The target is arsenate reductase (glutaredoxin) from Archaea.

Target sequence: MRLYHNPRCSKSRQALALLNERDIDFEVYLYLKVGISEDDIDLLSSLDGIIRKNDLEKDSNIDFSDNEEVSKLLKTQPKLLQRPILVLGDKAVIGRPPENILTLLHDA

Starting nanobody, numbered sequentially rather than by an antibody scheme: QVQLVESGGGLVQAGGSLRLSCAASGRTSDIYAVGWFRQAPGKERDIVAAIILDVGATYYADSVKGRFTISRDNAKNTVYLQMNSLKPEDTAVYYCNALVYREDVGEFYESWGQGTQVTVSS

In silico complex, binder last:
């Protein structure tokens, strides 16, 4: 179980606290320091809302329906990843609001 | 406001162990997370491990998983990096980093130590 975490983001900190108060073992994944995991890139590229569009440069011409373009964007600019994200196996949920990550625990 | 001092570096043979210490002083209650980074000659400073102090959640780089352990002693305001099964590739200057929350301005800042040399001989 992996939490894509930005310590500077309040929603990301709230998601971390939700997992901790439930005594759940997880890896805190500092994607801004290490980039996005090769194992997760295809899964994450397929998620609706995975790109922080407000952080894109103006006049960017990105086809968000093209997973290869999204994958390339995330590999080159990890800061554009929407956070937090909980990854469990082949499933992932964006924690906005942070409580949405708990839906992934119910599927276990 | 937060000062960090690393210690415990040195020369060790491959397969050996070292324990690094990062002692924090100043406004230590404001520290959210502590990380260990390393920089080999001619390379960028890369993250090795991190710990979220209040929660205890950890991160490890793939190159050190299973060999290195980050831990904390909150009473001593000290974070440790236990390094086992050391390889020549682990040779670097190791830096401690603290991510500190400034409540008065509502912002985070980073504080860095001076670094401690680790040399692993074959």
């Amino acid at each position: 179980m992996r939490l894509y975490h930005n310590p500077r983001c309040s929603k990301s900190r709230q998601a971390l606290a939700l997992l901790n108060e439930r005594d759940i073992d997880f890896e805190v994944y500092l994607y801004l320091k290490v980039g996005i995991s090769e194992d997760d890139i295809d899964l994450l590229s397929s998620l609706d809302g995975i790109i922080r569009k407000n952080d894109l440069e103006k006049d960017s011409n990105i086809d968000f329906s093209d997973n290869e373009e999204v994958s390339k964007l995330l590999k080159t600019q990890p800061k554009l990843l929407q956070r937090p994200i909980l990854v469990l196996g082949d499933k992932a949920v964006i924690g906005r609001p942070p409580e949405n990550i708990l839906t992934l625990l119910h599927d276990a | 406001q937060v000062q960090l001092v690393e210690s415990g570096g040195g020369l060790v043979q491959a397969g050996g162990s070292l324990r690094l210490s990062c002692a924090a002083s100043g406004r230590t209650s404001d520290i959210y997370a502590v990380g260990w980074f390393r920089q080999a000659p001619g390379k960028e400073r890369d993250i090795v491990a991190a710990i979220i102090l209040d929660v205890g959640a950890t991160y490890y780089a793939d190159s050190v998983k299973g060999r290195f352990t980050i831990s904390r002693d909150n009473a001593k305001n000290t974070v440790y990096l236990q390094m086992n099964s050391l390889k020549p590739e682990d040779t670097a200057v190791y830096y401690c980093n603290a991510l500190v929350y400034r409540e008065d301005v509502g912002e985070f800042y980073e504080s860095w130590g001076q670094g401690t040399q680790v040399t692993v001989s074959s």

All structures and binding effects described here are computed predictions, not laboratory measurements.

The first mutant makes three swaps in the binder: A57S, F108A and E110D. A57 in CDR2 rests against the target's F26 and V28. In CDR3, F108 lies against target R8 and R13, with a backbone hydrogen bond to R8, and E110 forms a salt bridge with R8. Predicted affinity drops sharply, so the starting design remains the baseline, the best design so far. The mutant has no reliable bound structure. Stripping a ring from two arginines is a plausible cause, but the swaps cannot be separated.

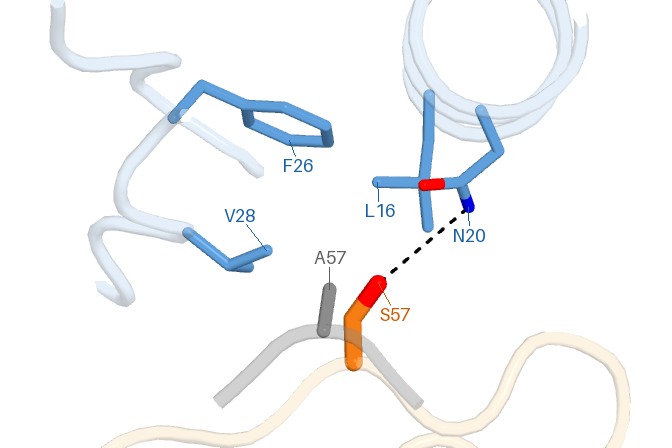
A57S beside target L16, N20, F26 and V28, with the old side chain in gray, the new one in orange and target residues in blue. In every panel, a dashed line is a polar contact in that particular model; the discussion ignores those that don't recur across predictions.

V55H and Y59W both sit in CDR2. V55 touches target L16 and N20, while Y59 spreads across target V28, Y29, L30 and V34. This mutant should bind far less tightly than the baseline and is set aside. Its position on the target is uncertain. Both swaps add bulk against largely nonpolar surfaces, and histidine adds polarity too, so either might fit poorly.

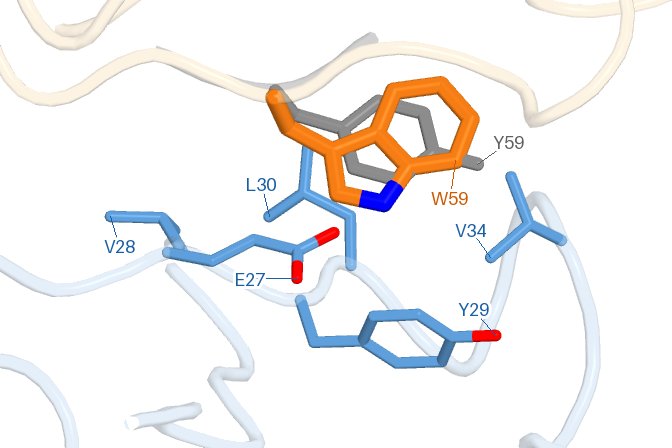
Y59W with target E27, V28, Y29, L30 and V34.

Next comes F108W alone, enlarging the CDR3 ring that lies against target R8 and R13. The predicted effect is a tighter hold, and F108W enters the baseline. W108 meets the same two arginines, although the backbone hydrogen bond to R8 disappears and binder Y59 loses touch with target L30. The broader, electron-rich indole probably makes a better partner for the flat, positively charged ends of arginine side chains, enough to outweigh those losses.

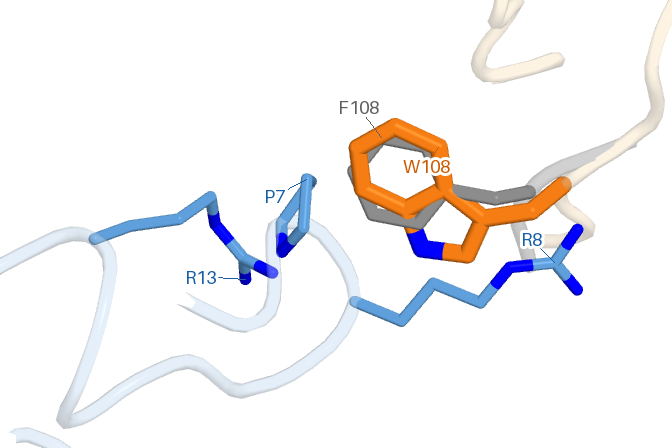
F108W with target P7, R8 and R13.

Y32N and W108Y change two aromatics that share target R13. Y32 in CDR1 also hydrogen-bonds to target H5 and leans on P7, while W108 also covers target R8. In a word, the prediction is worse, and by a wide margin. Neither swap is kept, and no dependable binding mode emerges. Asparagine can form hydrogen bonds but likely lacks tyrosine's reach and packing surface, and the smaller ring at 108 may add to the loss.

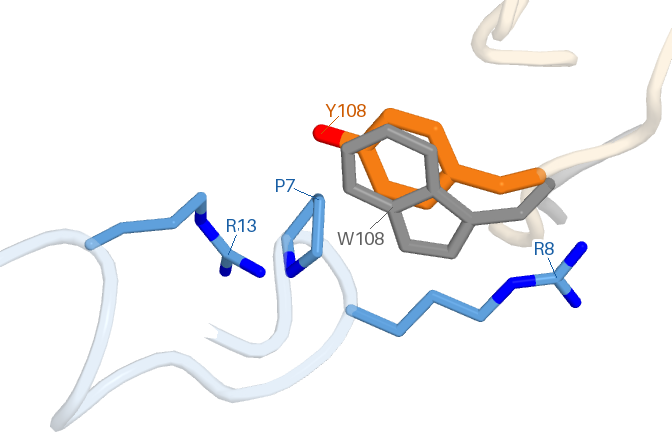
W108Y laid onto the earlier design's pose, with target P7, R8 and R13.

Y32F removes the hydroxyl from the tyrosine that bonds to target H5, and Y59S removes the ring covering target V28, Y29 and V34. Predicted affinity for the pair falls steeply, leaving the baseline unchanged. The complex is too uncertain to read contacts from. A missing hydrogen bond, an uncovered hydrophobic patch or both could be responsible, so this does not show that the hydroxyl alone is essential.

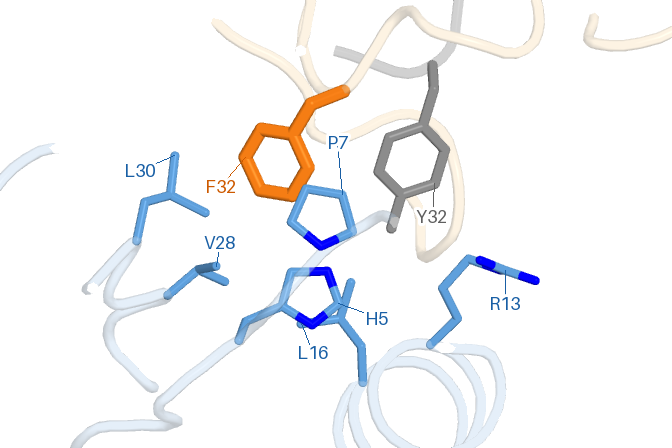
Y32F among target H5, P7, R13, L16, V28 and L30.

Y32Q puts a flexible amide in place of the ring by target H5, P7 and R13, while W108Y shrinks the ring on target R8 and R13. The mutant is expected to bind much more weakly than the baseline and is dropped. It cannot be placed with confidence. Glutamine's extra length over asparagine brings no rescue, although both amide mutants carry W108Y, which may share the blame.

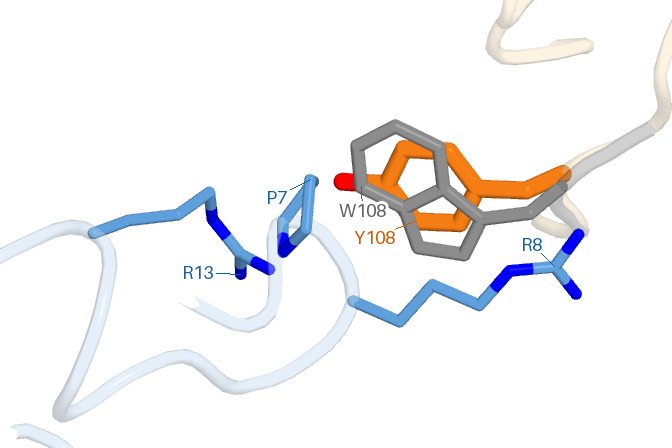
W108Y near target P7, R8 and R13, with the mutant superimposed on the earlier design's pose.

A33M in CDR1 comes with Y101W and E110D in CDR3. Neither A33 nor Y101 has a steady target contact, and E110 in the current baseline forms salt bridges with target R8 and K33. The modelled hold on the target is tighter, and all three swaps are carried forward.

M33 now reaches target P7 and L30, D110 keeps only the R8 bridge, and W101 still has no steady partner. Elsewhere, binder I52 gains target L16 and Y59 regains target L30, while A57 loses target V28. Methionine filling unused nonpolar space is an appealing explanation, but none of these swaps is tested alone.

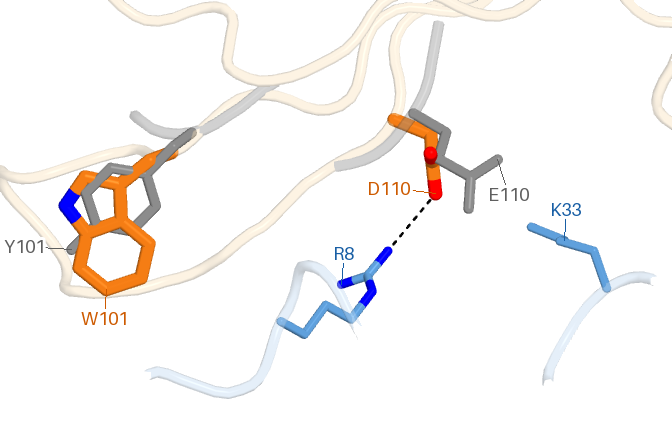
E110D and Y101W, with target R8 and K33.

Y32A, I52L and L99Y involve all three CDRs. Y32 contacts target H5, P7 and R13, I52 sits against target L16 and V28, and L99 touches target P7. The computed verdict is much worse, and the baseline stands. With no trustworthy bound structure, one guess is that deleting a ring on one side of P7 and adding one on another spoils the fit around the proline. Altered branching at 52 could also matter.

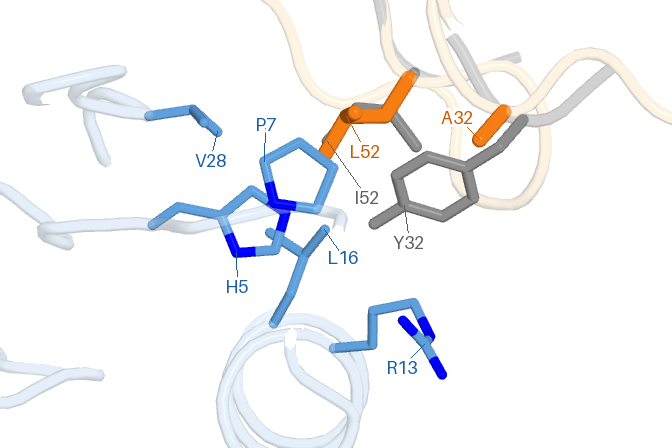
I52L and Y32A with target H5, P7, R13, L16 and V28.

V55L lengthens the CDR2 side chain that touches L16 and N20 on a target helix. Predicted affinity stays about the same, so the baseline keeps valine. L55 holds both contacts and adds target A17, while binder I52 loses target V28. The position seems to have room for a slightly larger aliphatic residue, with the gain perhaps offset by the loss nearby.

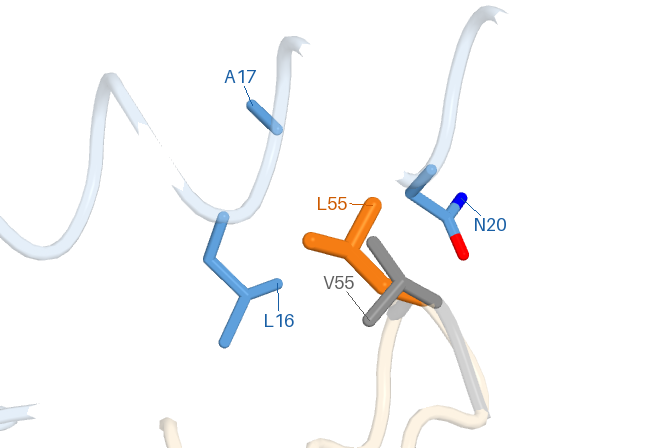
V55L with target L16, A17 and N20.

Y32I places a branched aliphatic residue by target H5, P7 and R13, and Y59W widens the ring on target V28, Y29, L30 and V34. This mutant should bind far less tightly than the baseline and is not kept. Its contacts are unresolved. Isoleucine cannot supply a side-chain hydrogen bond to H5, and tryptophan may be the wrong shape at 59, though neither is isolated here.

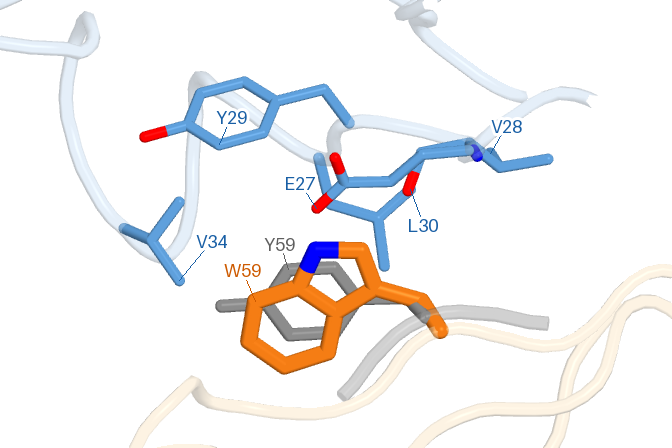
Y59W alongside target residues E27 to L30 and V34.

Y32R and Y59R turn the same two tyrosines, one by target H5, P7 and R13 and the other on the patch around target L30, into cations. The predicted hold is much looser, and both tyrosines stay. No clear bound arrangement is found. Arginine at 32 might be repelled by target R13, while at 59 it would bring a charge onto a mostly hydrophobic surface.

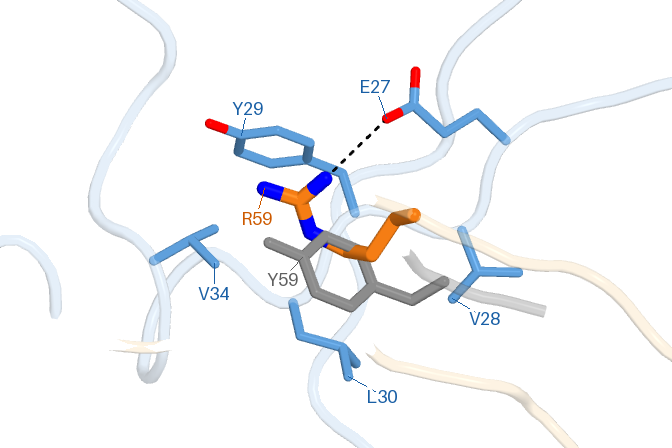
Y59R with target E27, V28, Y29, L30 and V34.

L53I in CDR2 and R102D in CDR3 alter residues with no steady target contact. In a word, the prediction is better, and both swaps join the baseline. Neither new residue makes a steady contact either, and binder I52 loses target V28, so the contacts do not explain the gain. Effects on loop shape, or a more negative CDR3 near the target's arginines, are only possibilities.

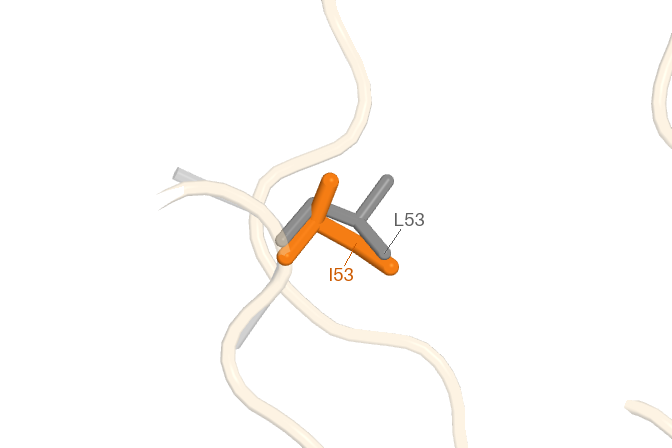
L53I, with no target residue close enough to be drawn.

A57E, T58Y and L99I come next. A57 touches target F26, T58 makes a backbone-to-backbone hydrogen bond with target V28, and L99 now contacts target P7 and R8. Predicted affinity goes down a long way, so none is adopted. The mutant's placement is unreliable. A charge beside F26 or a bulky ring at 58 could disturb the close backbone pairing with the target strand, and isoleucine may pack differently at 99.

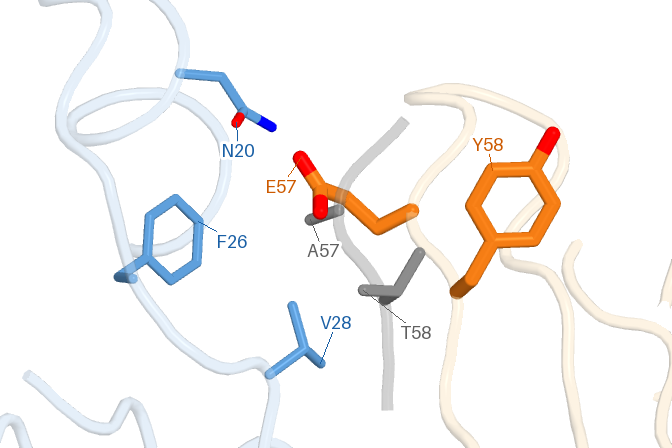
A57E and T58Y with target N20, F26 and V28.

T58S and Y59T trim the CDR2 residues that pair with target V28 and cover its surroundings, while L99K replaces the leucine on target P7 and R8. Binding is expected to be far weaker than for the baseline, which is retained. There is no convincing complex to inspect. Threonine probably cannot cover the surface that tyrosine does, and lysine would put a positive charge next to R8.

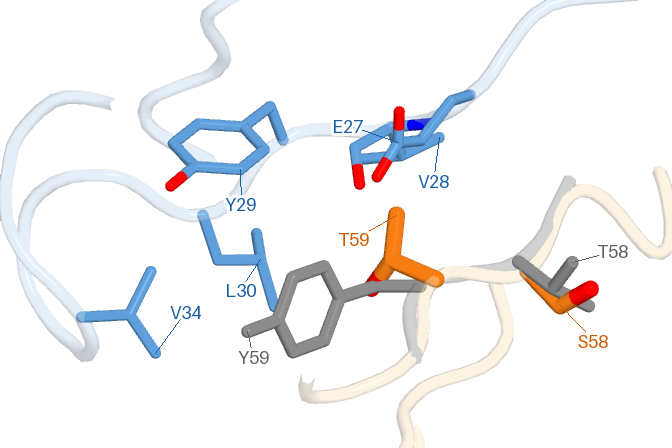
Y59T and T58S laid onto the earlier design's pose, with target E27, V28, Y29, L30 and V34.

W108F restores the original ring against target R8 and R13, and D110A removes the carboxylate paired with R8. The computed effect is a much looser hold, so W108 and D110 remain. F108 touches both arginines and recovers the backbone hydrogen bond to R8, but A110 has no steady target contact. The smaller ring and the lost salt bridge probably both contribute.

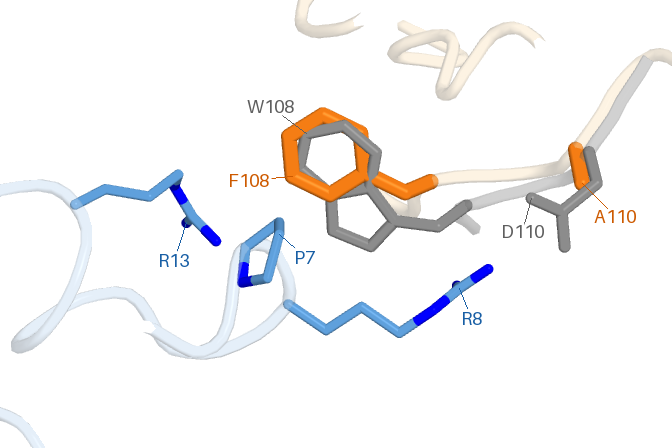
W108F and D110A with target P7, R8 and R13.

D110S alone exchanges the salt-bridge partner of target R8 for a small, neutral, polar residue. Summed up, the prediction is far worse, and aspartate stays. S110 only grazes R8, and binder I52 loses target L16. Since both glutamate and aspartate can form the bridge, this single swap suggests that position 110 needs a negative charge and that a hydroxyl is no substitute.

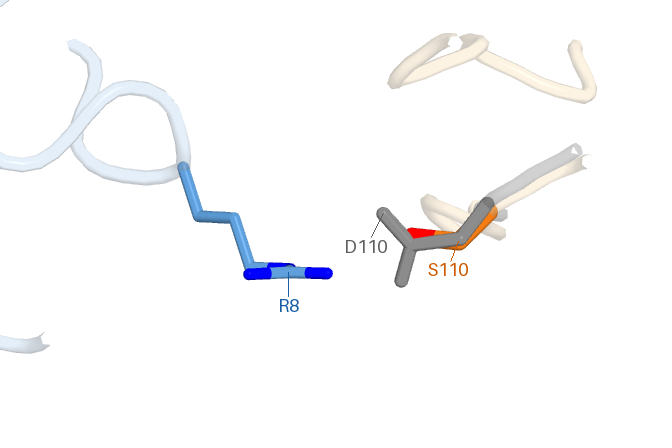
D110S with target R8.

Y32L, Y59S and L99M replace the ring by target H5, P7 and R13, the ring on target V28, Y29, L30 and V34, and the leucine on target P7 and R8. Predicted affinity falls heavily, and the baseline is unchanged. New contacts cannot be assigned with confidence. Losing both tyrosines is a likelier cause than the fairly conservative methionine swap, though that is an inference.

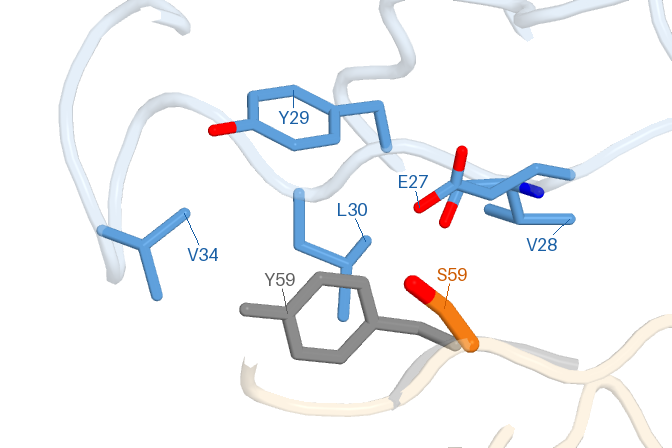
Y59S superimposed on the earlier design's pose, with target E27, V28, Y29, L30 and V34.

I52V and A57G each remove one carbon from CDR2, where I52 touches target L16 and A57 touches target F26. The mutant should bind about as well as the baseline, and the swaps are not carried forward. V52 still reaches L16, while G57 leaves F26 and only brushes target V28. These side chains appear to tolerate modest trimming, at least together.

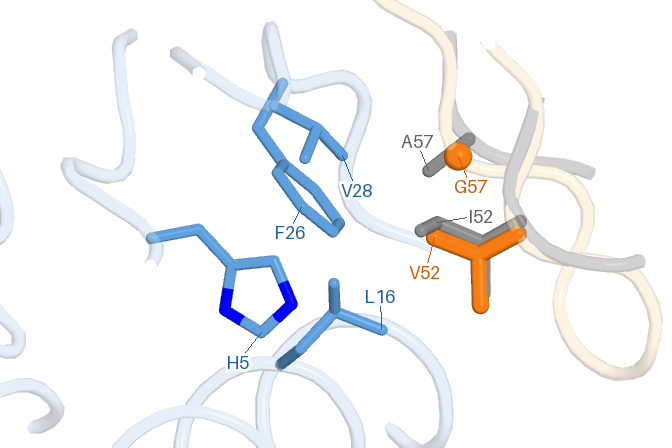
I52V and A57G with target H5, L16, F26 and V28.

The best design overall carries A33M, L53I, Y101W, R102D, F108W and E110D. It is predicted to bind far better than the starting nanobody, and its interface is modelled with confidence.

Final sequence: QVQLVESGGGLVQAGGSLRLSCAASGRTSDIYMVGWFRQAPGKERDIVAAIIIDVGATYYADSVKGRFTISRDNAKNTVYLQMNSLKPEDTAVYYCNALVWDEDVGEWYDSWGQGTQVTVSS

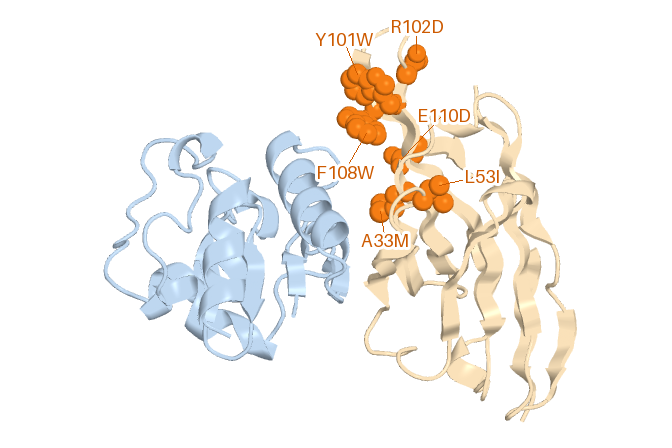
The whole final complex, with the target in pale blue, the binder in pale orange and side chains that differ from the start as orange spheres.

The predictions favor a binder that meets the target's R8 and R13 with a large aromatic at 108 and pairs R8 with an acid at 110. Single swaps support both points: tryptophan outperforms phenylalanine, and aspartate far outperforms serine. They also favor keeping Y32 on target H5, P7 and R13, and Y59 on target V28, Y29, L30 and V34. Every mutant replacing either tyrosine fares far worse, though always alongside other swaps.

Around these, the favored design has nonpolar M33 and L99 on target P7, and the backbone of T58 bonded to target V28. Its framework contributes F37 and I47 against target K33, and K65 bridging to target E27 while close to the like-charged R2, none of them varied here. Positions 52, 55 and 57 allow modest changes among aliphatic or very small residues. The predictions argue against neutralizing 110 and, less directly, against losing the interface rings, crowding the CDR2 backbone pairing, or putting positive charge beside the target's arginines or on its hydrophobic patch.